Mutating a minibinder against a Streptomyces immunity protein

The target is an Imm1 family immunity protein from an unclassified Streptomyces.

Target sequence: MTIRGLEVQFRPEHTEIPARLDSEDDVDAFIDALLSGQHDRSCAVVYSLDRPMMPSGYWDHELSVGVDRVAQVGALTLAVDDGYVSKGQMDRGIGEYTLLGHVREFMPGSEIPIDLVREAVKEFLVSGGQIPMCIEWQTEEF

Starting binder: MSKEELYEKAKKTVEKARLVKEDIKAPPRRKVLLMQVFLQVDGELVEVRQIAKPNGSRLILSAKKPNPELVEIFRELSEEYGFTFEVQ

Backbone model:
Amino acid sequence: MTIRGLEVQFRPEHTEIPARLDSEDDVDAFIDALLSGQHDRSCAVVYSLDRPMMPSGYWDHELSVGVDRVAQVGALTLAVDDGYVSKGQMDRGIGEYTLLGHVREFMPGSEIPIDLVREAVKEFLVSGGQIPMCIEWQTEEF
Amino acid sequence: MSKEELYEKAKKTVEKARLVKEDIKAPPRRKVLLMQVFLQVDGELVEVRQIAKPNGSRLILSAKKPNPELVEIFRELSEEYGFTFEVQ
Repeated sequence: MTIRGLEVQFRPEHTEIPARLDSEDDVDAFIDALLSGQHDRSCAVVYSLDRPMMPSGYWDHELSVGVDRVAQVGALTLAVDDGYVSKGQMDRGIGEYTLLGHVREFMPGSEIPIDLVREAVKEFLVSGGQIPMCIEWQTEEF
Repeated sequence: MSKEELYEKAKKTVEKARLVKEDIKAPPRRKVLLMQVFLQVDGELVEVRQIAKPNGSRLILSAKKPNPELVEIFRELSEEYGFTFEVQ
């Protein structure tokens, strides 16, 4: 089966023409780019092209990916039929990550090592947009 | 940006939010993000999110320097379409 890939937005131009990720190497390049951005804590939104489009013409899902360059951790949210956020071992309170100039909050205890962030996004890509099994998830509360 | 341009951006967004809400087959048990869009307004990317809750849906507009005309247009359209509306 040929996967169709991911669309990502983390730079202003991506709101017009999203960036594409077609391989696991593209995922690593994406995470590296996000870590090297303007802010210590940066965030992107990710959509899988392998999931069906809703009748409204909007996505049936959204994966958010936050990374912290200084701490070398990140966090993910996945909205599908319900809201999920990654479950990690550290608690630094509410995580504030910047998404295209806007604050995206991640629950306390959602941060995981950056290597697991990479693996989760790679699994999301190669599975055709299924919930990554390589990390733990919890229901999102805000 | 002209009032007409602001109206068209807001109308397109709120109508899409209505269509997205109609895609939901069952009310969510807890707060869930349904839609997020970015609008280019006066040199700023304005974020609009649609959040579904058990008791209804709301639209949240986020901007560092919210255009007052855009905010009022969104508020009026949101009320017309049955969304609660919040500015952050």

All structures and binding effects described here, however plausible, are computed predictions rather than measurements.

Mutant 1. What does Asp23→Met/Phe38→Asn do to the starting binder?

Result: Predicted affinity decreases sharply, and no reliable pose emerges. In the incumbent (the best design so far), Asp23 in helix 1 hydrogen bonds to the target's Ser56, while Phe38 in strand 1 lies against the target's Thr15, Leu99, Leu100 and His102. Methionine cannot replace those polar bonds, and asparagine offers little to leucines, so either mutation could be responsible.

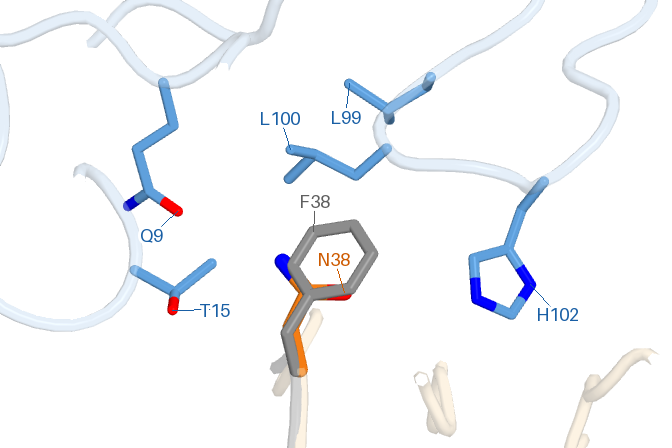
Phe38→Asn, overlaid on the earlier pose near Thr15, Leu99, Leu100 and His102, with the old side chain gray, the new one orange and target residues blue. Dashes in these pictures mark polar contacts in a single prediction; the discussion ignores those that don't recur across predictions.

Mutant 2. How does Ile24→Ala in helix 1 fare?

Result: Computed binding goes up, making this the incumbent. Neither side chain touches the target consistently, and binder Leu19 even loosens its contact with the target's Ser56. The contacts do not explain the gain, though alanine's liking for helices may contribute.

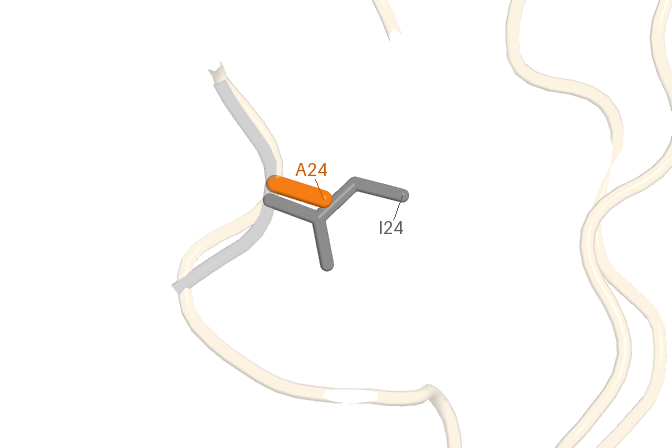
Ile24→Ala, with no target residue near enough to draw.

Mutant 3. What follows from Leu19→Phe/Ala63→Met?

Result: The pair is predicted to be neutral and is not kept. Position 19 in helix 1 only grazes the target's Ser56, and position 63 in strand 3 only grazes its His102, before and after. Binder Lys64 gains contact with the target's Gly101, but the added bulk seems to find nothing to fill.

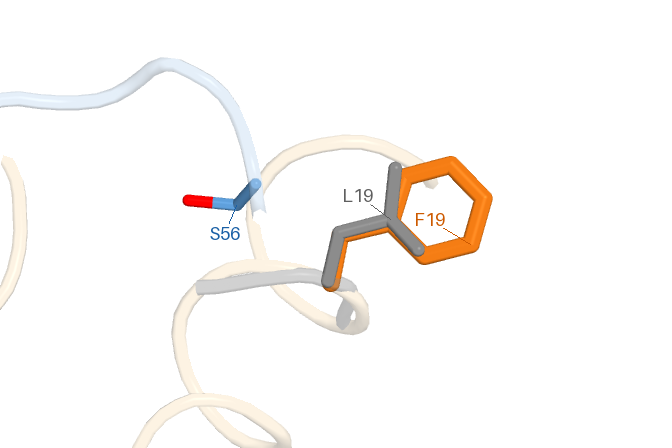
Leu19→Phe beside the target's Ser56.

Mutant 4. What is the effect of Val32→Tyr/Gln36→Leu?

Result: The mutant is superior by the score and becomes the incumbent, carrying Ala24 along. In a binder loop, Tyr32 touches the target's Asp81 and Asp82, where valine reached only Asp82. In strand 1, Leu36 keeps the backbone hydrogen bond to the target's Tyr58 and adds packing against its Val45 and Glu62. The new contacts may outweigh binder Phe38 losing touch with the target's His102, but neither mutation can be credited alone.

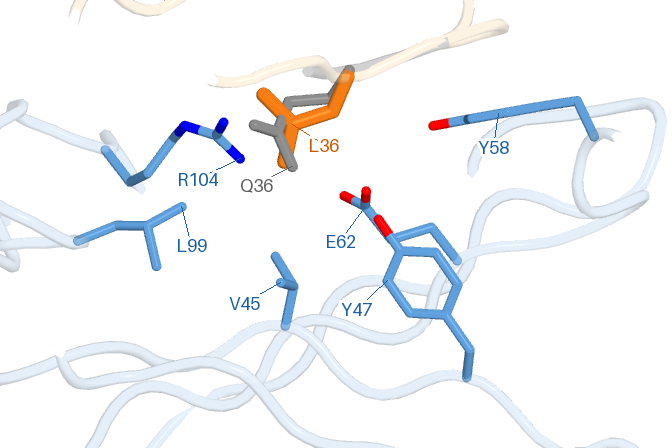
Gln36→Leu among the target's Val45, Tyr58, Glu62 and Arg104.

Mutant 5. Does Leu19→Glu make a difference?

Result: Predicted affinity is essentially unchanged, so the incumbent stays. Glutamate, like leucine, just brushes the target's Ser56, and binder Lys16 loses contact with the target's Tyr58 at no evident cost. Position 19 appears peripheral enough to accept a charge.

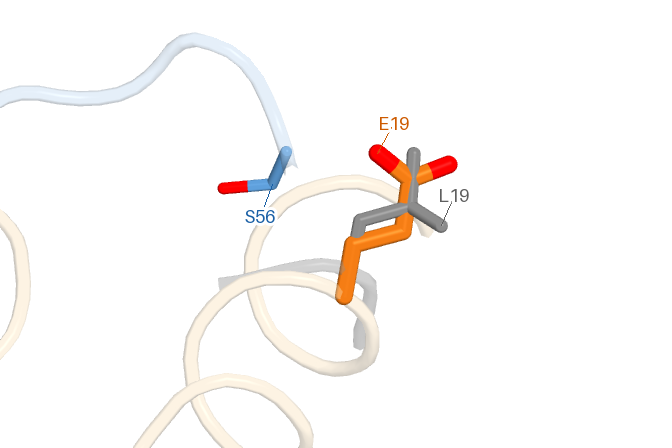
Leu19→Glu next to the target's Ser56.

Mutant 6. What happens with Leu33→Met/Leu36→Arg, both in strand 1?

Result: By the model, this mutant is far less likely to bind, and it has no dependable pose. Leu33 had rested on the target's Glu62, and Leu36 on its Val45 and Glu62. Arginine might seem a partner for Glu62, but it would also bring charge close to nonpolar Val45 and positive Arg104. That is a plausible cause, although Met33 may share the blame.

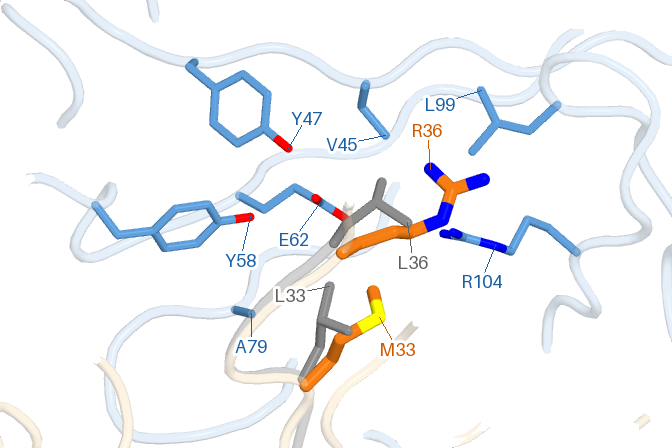
Leu33→Met/Leu36→Arg, overlaid on the earlier pose near the target's Val45, Tyr58, Glu62 and Arg104.

Mutant 7. How does Phe38→Thr compare with the incumbent?

Result: Computed binding goes down steeply, leaving no trustworthy pose. This single mutation removes the ring that covers the target's Thr15, Leu99 and Leu100. Threonine suits a strand but is probably too short and polar for that patch.

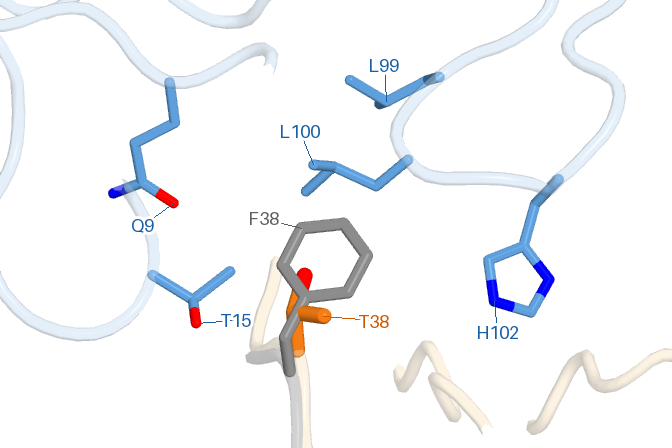
Phe38→Thr amid the target's Thr15, Leu99, Leu100 and His102.

Mutant 8. What does Asp23→Ser do?

Result: Computed binding holds about level, and Asp23 is retained. Serine still touches the target's Met54 and Pro55 and hydrogen bonds to the backbone of its Ser56, giving up the other contacts with that residue. A small polar group seems sufficient here, even without a charge.

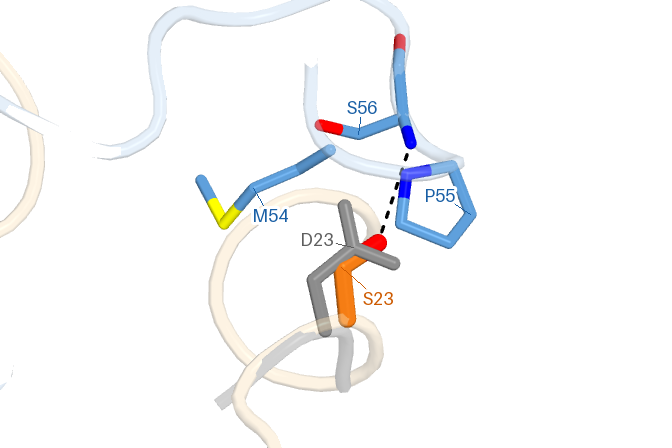
Asp23→Ser against the target's Met54, Pro55 and Ser56.

Mutant 9. What comes of Leu19→Asn/Leu36→Met?

Result: The mutant is inferior by the score. Asn19 remains at the fringe of the target's Ser56. Met36 keeps the contacts with its Val45 and Tyr58 but not Glu62. Elsewhere, binder Tyr32 and Ile51 lose the target's Asp81 and Phe142, respectively, while Phe38 regains its His102. Since position 19 has tolerated other residues, the more flexible Met36 is the likelier cause, though it is not tested alone.

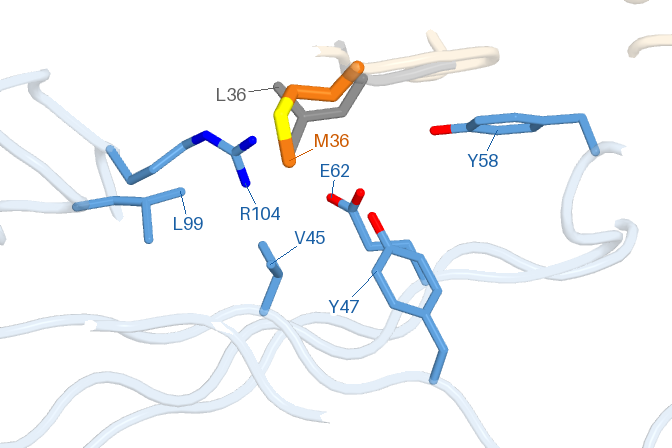
Leu36→Met among the target's Val45, Tyr58 and Glu62.

Mutant 10. What is the outcome of Tyr32→Glu?

Result: The mutation is predicted to be strongly deleterious. Tyrosine lay against the target's Asp81 and Asp82, whereas glutamate makes no lasting contact, probably because like charges repel. The pose shifts, binder Arg30 loses its salt bridge to Asp82 and its contact with the target's Thr139, and binder Lys31 leaves the target's Phe142.

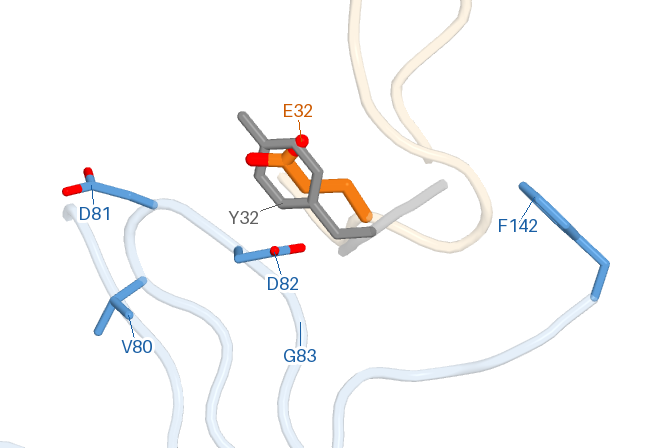
Tyr32→Glu near the target's Asp81, Asp82 and Phe142.

Mutant 11. How does the binder respond to Phe38→Lys?

Result: Predicted affinity decreases greatly, and the model cannot place the binder with any certainty. Lysine has a long hydrocarbon stem, but it lacks a flat face and would carry a charge toward the target's Leu99 and Leu100. As with threonine, lost nonpolar coverage is the likely problem.

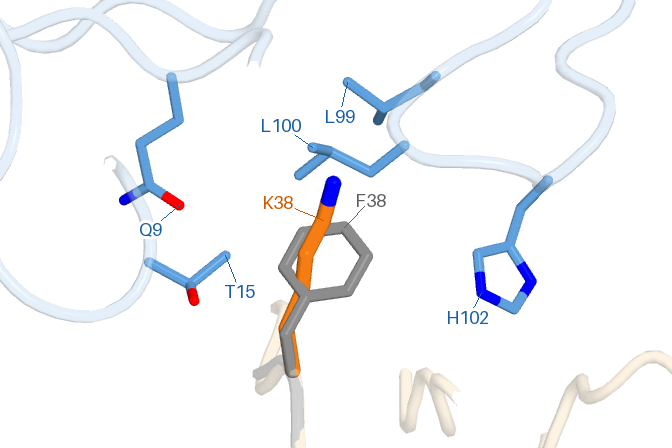
Phe38→Lys, overlaid on the earlier pose near the target's Thr15, Leu99 and Leu100.

Mutant 12. What about Leu34→His/Glu47→Thr?

Result: Computed binding goes down. In strand 1, Leu34 scarcely met the target's Tyr58, while His34 packs against its Glu62 and Ala79. In strand 2, Thr47 still touches the target's His102 but cannot form glutamate's salt bridge with its Arg104. The binder loop also changes partners, with Arg30 pairing with the target's Asp81 and Lys31 taking over Asp82. Losing the bridge to Arg104 may outweigh the gains, but the two mutations are not separated.

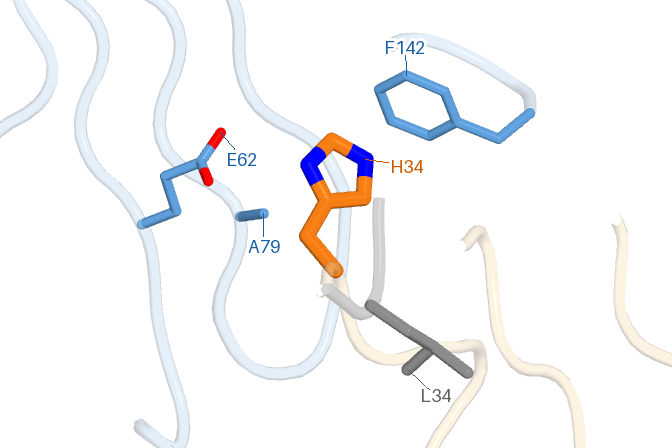
Leu34→His beside the target's Glu62, Ala79 and Phe142.

Mutant 13. Where does Phe38→Leu/Arg49→Trp leave the design?

Result: It is much less likely to bind, by the model, and yields no convincing pose. Arg49 in strand 2 sat near the like charge of the target's Arg104. Tryptophan removes that pairing but adds bulk, while Leu38 offers less surface than phenylalanine to the target's Thr15, Leu99 and Leu100. The earlier losses at position 38 cast suspicion on leucine without clearing tryptophan.

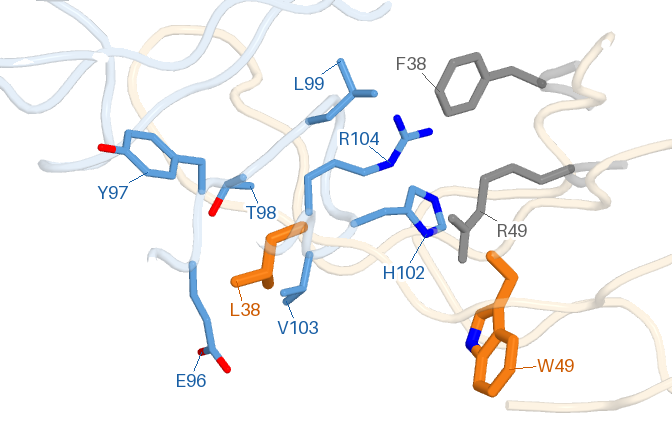
Phe38→Leu/Arg49→Trp, overlaid on the earlier pose near the target's Leu99, His102 and Arg104.

Mutant 14. What is the effect of Asp23→Leu/Leu45→Met?

Result: This mutant is markedly inferior by the score. In strand 2, Met45 preserves leucine's packing on the target's Pro12 and Thr15 and its backbone hydrogen bond to His102. Leu23 loses the target's Met54 and both hydrogen bonds to its Ser56, and binder Ile51 parts from the target's Phe142. Because serine kept one of those bonds and was tolerated, losing both is a reasonable suspect, though Met45 may contribute.

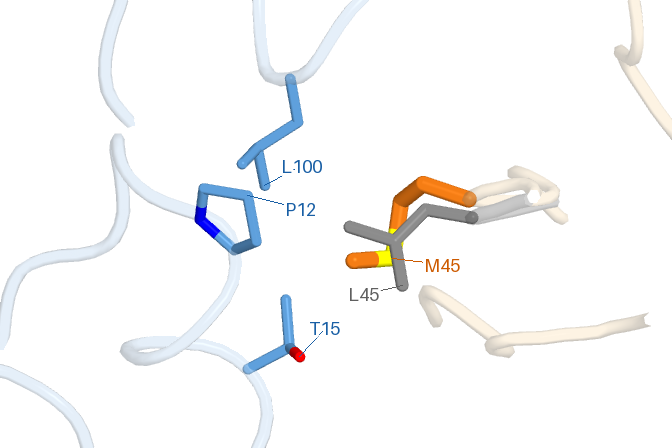
Leu45→Met by the target's Pro12, Thr15 and Leu100.

Mutant 15. How does Asp23→Ser/Ala63→His fare?

Result: The combination is predicted to be neutral, and the incumbent stands. Ser23 again keeps the target's Met54 and the bond to its Ser56 backbone, while His63, like alanine, only skims the target's His102. Binder Arg30 trades the target's Asp82 and Thr139 for Met54, and Lys31 trades the target's Phe142 for a backbone hydrogen bond with Asp81. This loop apparently has more than one workable arrangement.

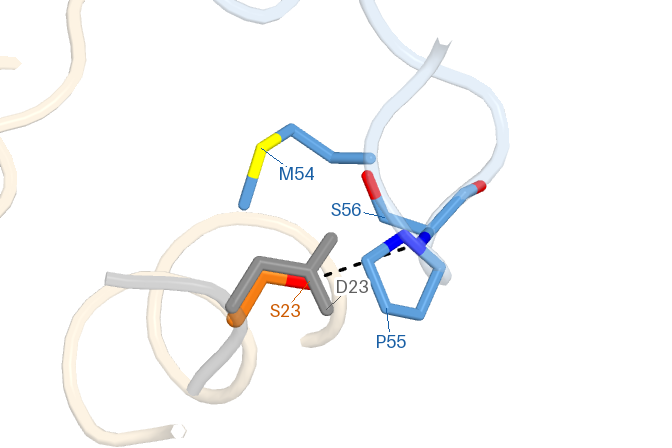
Asp23→Ser alongside the target's Met54, Pro55 and Ser56.

Mutant 16. What happens with Arg30→Pro/Tyr32→Val?

Result: Predicted affinity increases, and the mutant becomes the incumbent. Pro30 gives up arginine's contacts with the target's Asp82 and Thr139, only brushing its Met54 and Asp81, but binder Lys31 now forms the salt bridge to Asp82. Lys31 and Val32 both hydrogen bond to the target's Asp81, backbone to backbone, and Val32 packs against its Asp82 and Phe142. Proline may stiffen the loop in a shape that favors this pairing, though its effect is not isolated from valine's.

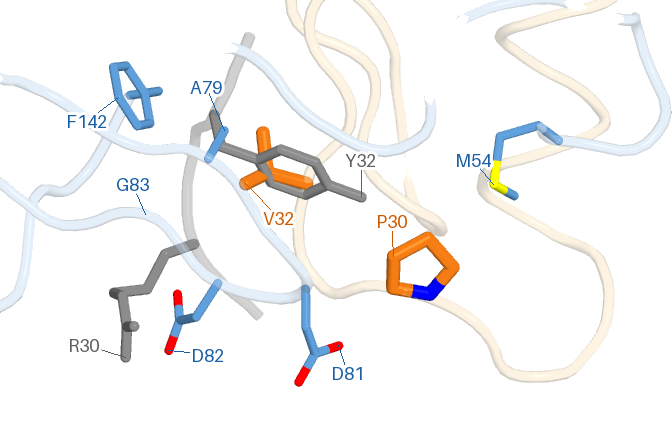
Arg30→Pro/Tyr32→Val near the target's Met54, Asp81, Asp82 and Phe142, with the old binder overlaid on the new pose.

Mutant 16 is the best design overall, with computed binding far above the start. It carries Ile24→Ala/Arg30→Pro/Gln36→Leu, and position 32 is back to its original valine.

Final binder: MSKEELYEKAKKTVEKARLVKEDAKAPPRPKVLLMLVFLQVDGELVEVRQIAKPNGSRLILSAKKPNPELVEIFRELSEEYGFTFEVQ

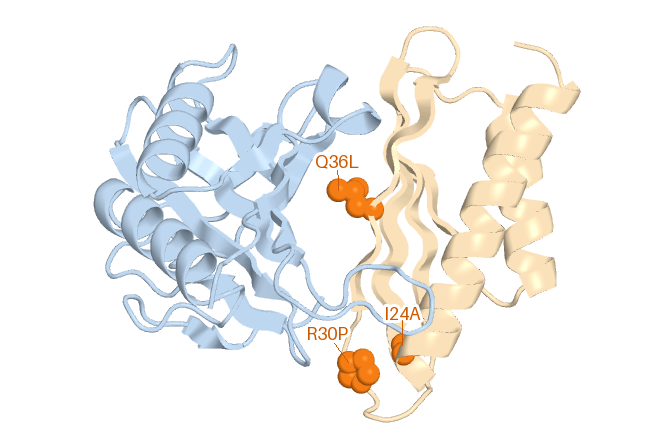
The whole final complex, with the target pale blue, the binder pale orange and side chains that differ from the start as orange spheres.

The predictions favor a binder that covers the target's Thr15, Leu99 and Leu100 with phenylalanine at position 38, and sets leucine at 36 against the target's Val45. Backbone hydrogen bonds from binder positions 36 and 45 hold the target's Tyr58 and His102. Position 23 seems to need a small hydrogen-bonding side chain, aspartate or serine, for the target's Ser56, and Glu47 is worth keeping opposite the target's Arg104. At the target's acidic Asp81 and Asp82, the favored loop is Pro30, Lys31 and Val32, combining backbone pairing with a positive charge. Alanine is preferred to isoleucine at 24, while enlarging the peripheral residues at 19 and 63 brings no predicted gain.

The clearest things to avoid are a small polar or charged residue at 38 and a negative charge at 32. Less certainly, since they appear only in double mutants, the predictions also disfavor arginine or methionine at 36, leucine at 38 and nonpolar residues at 23.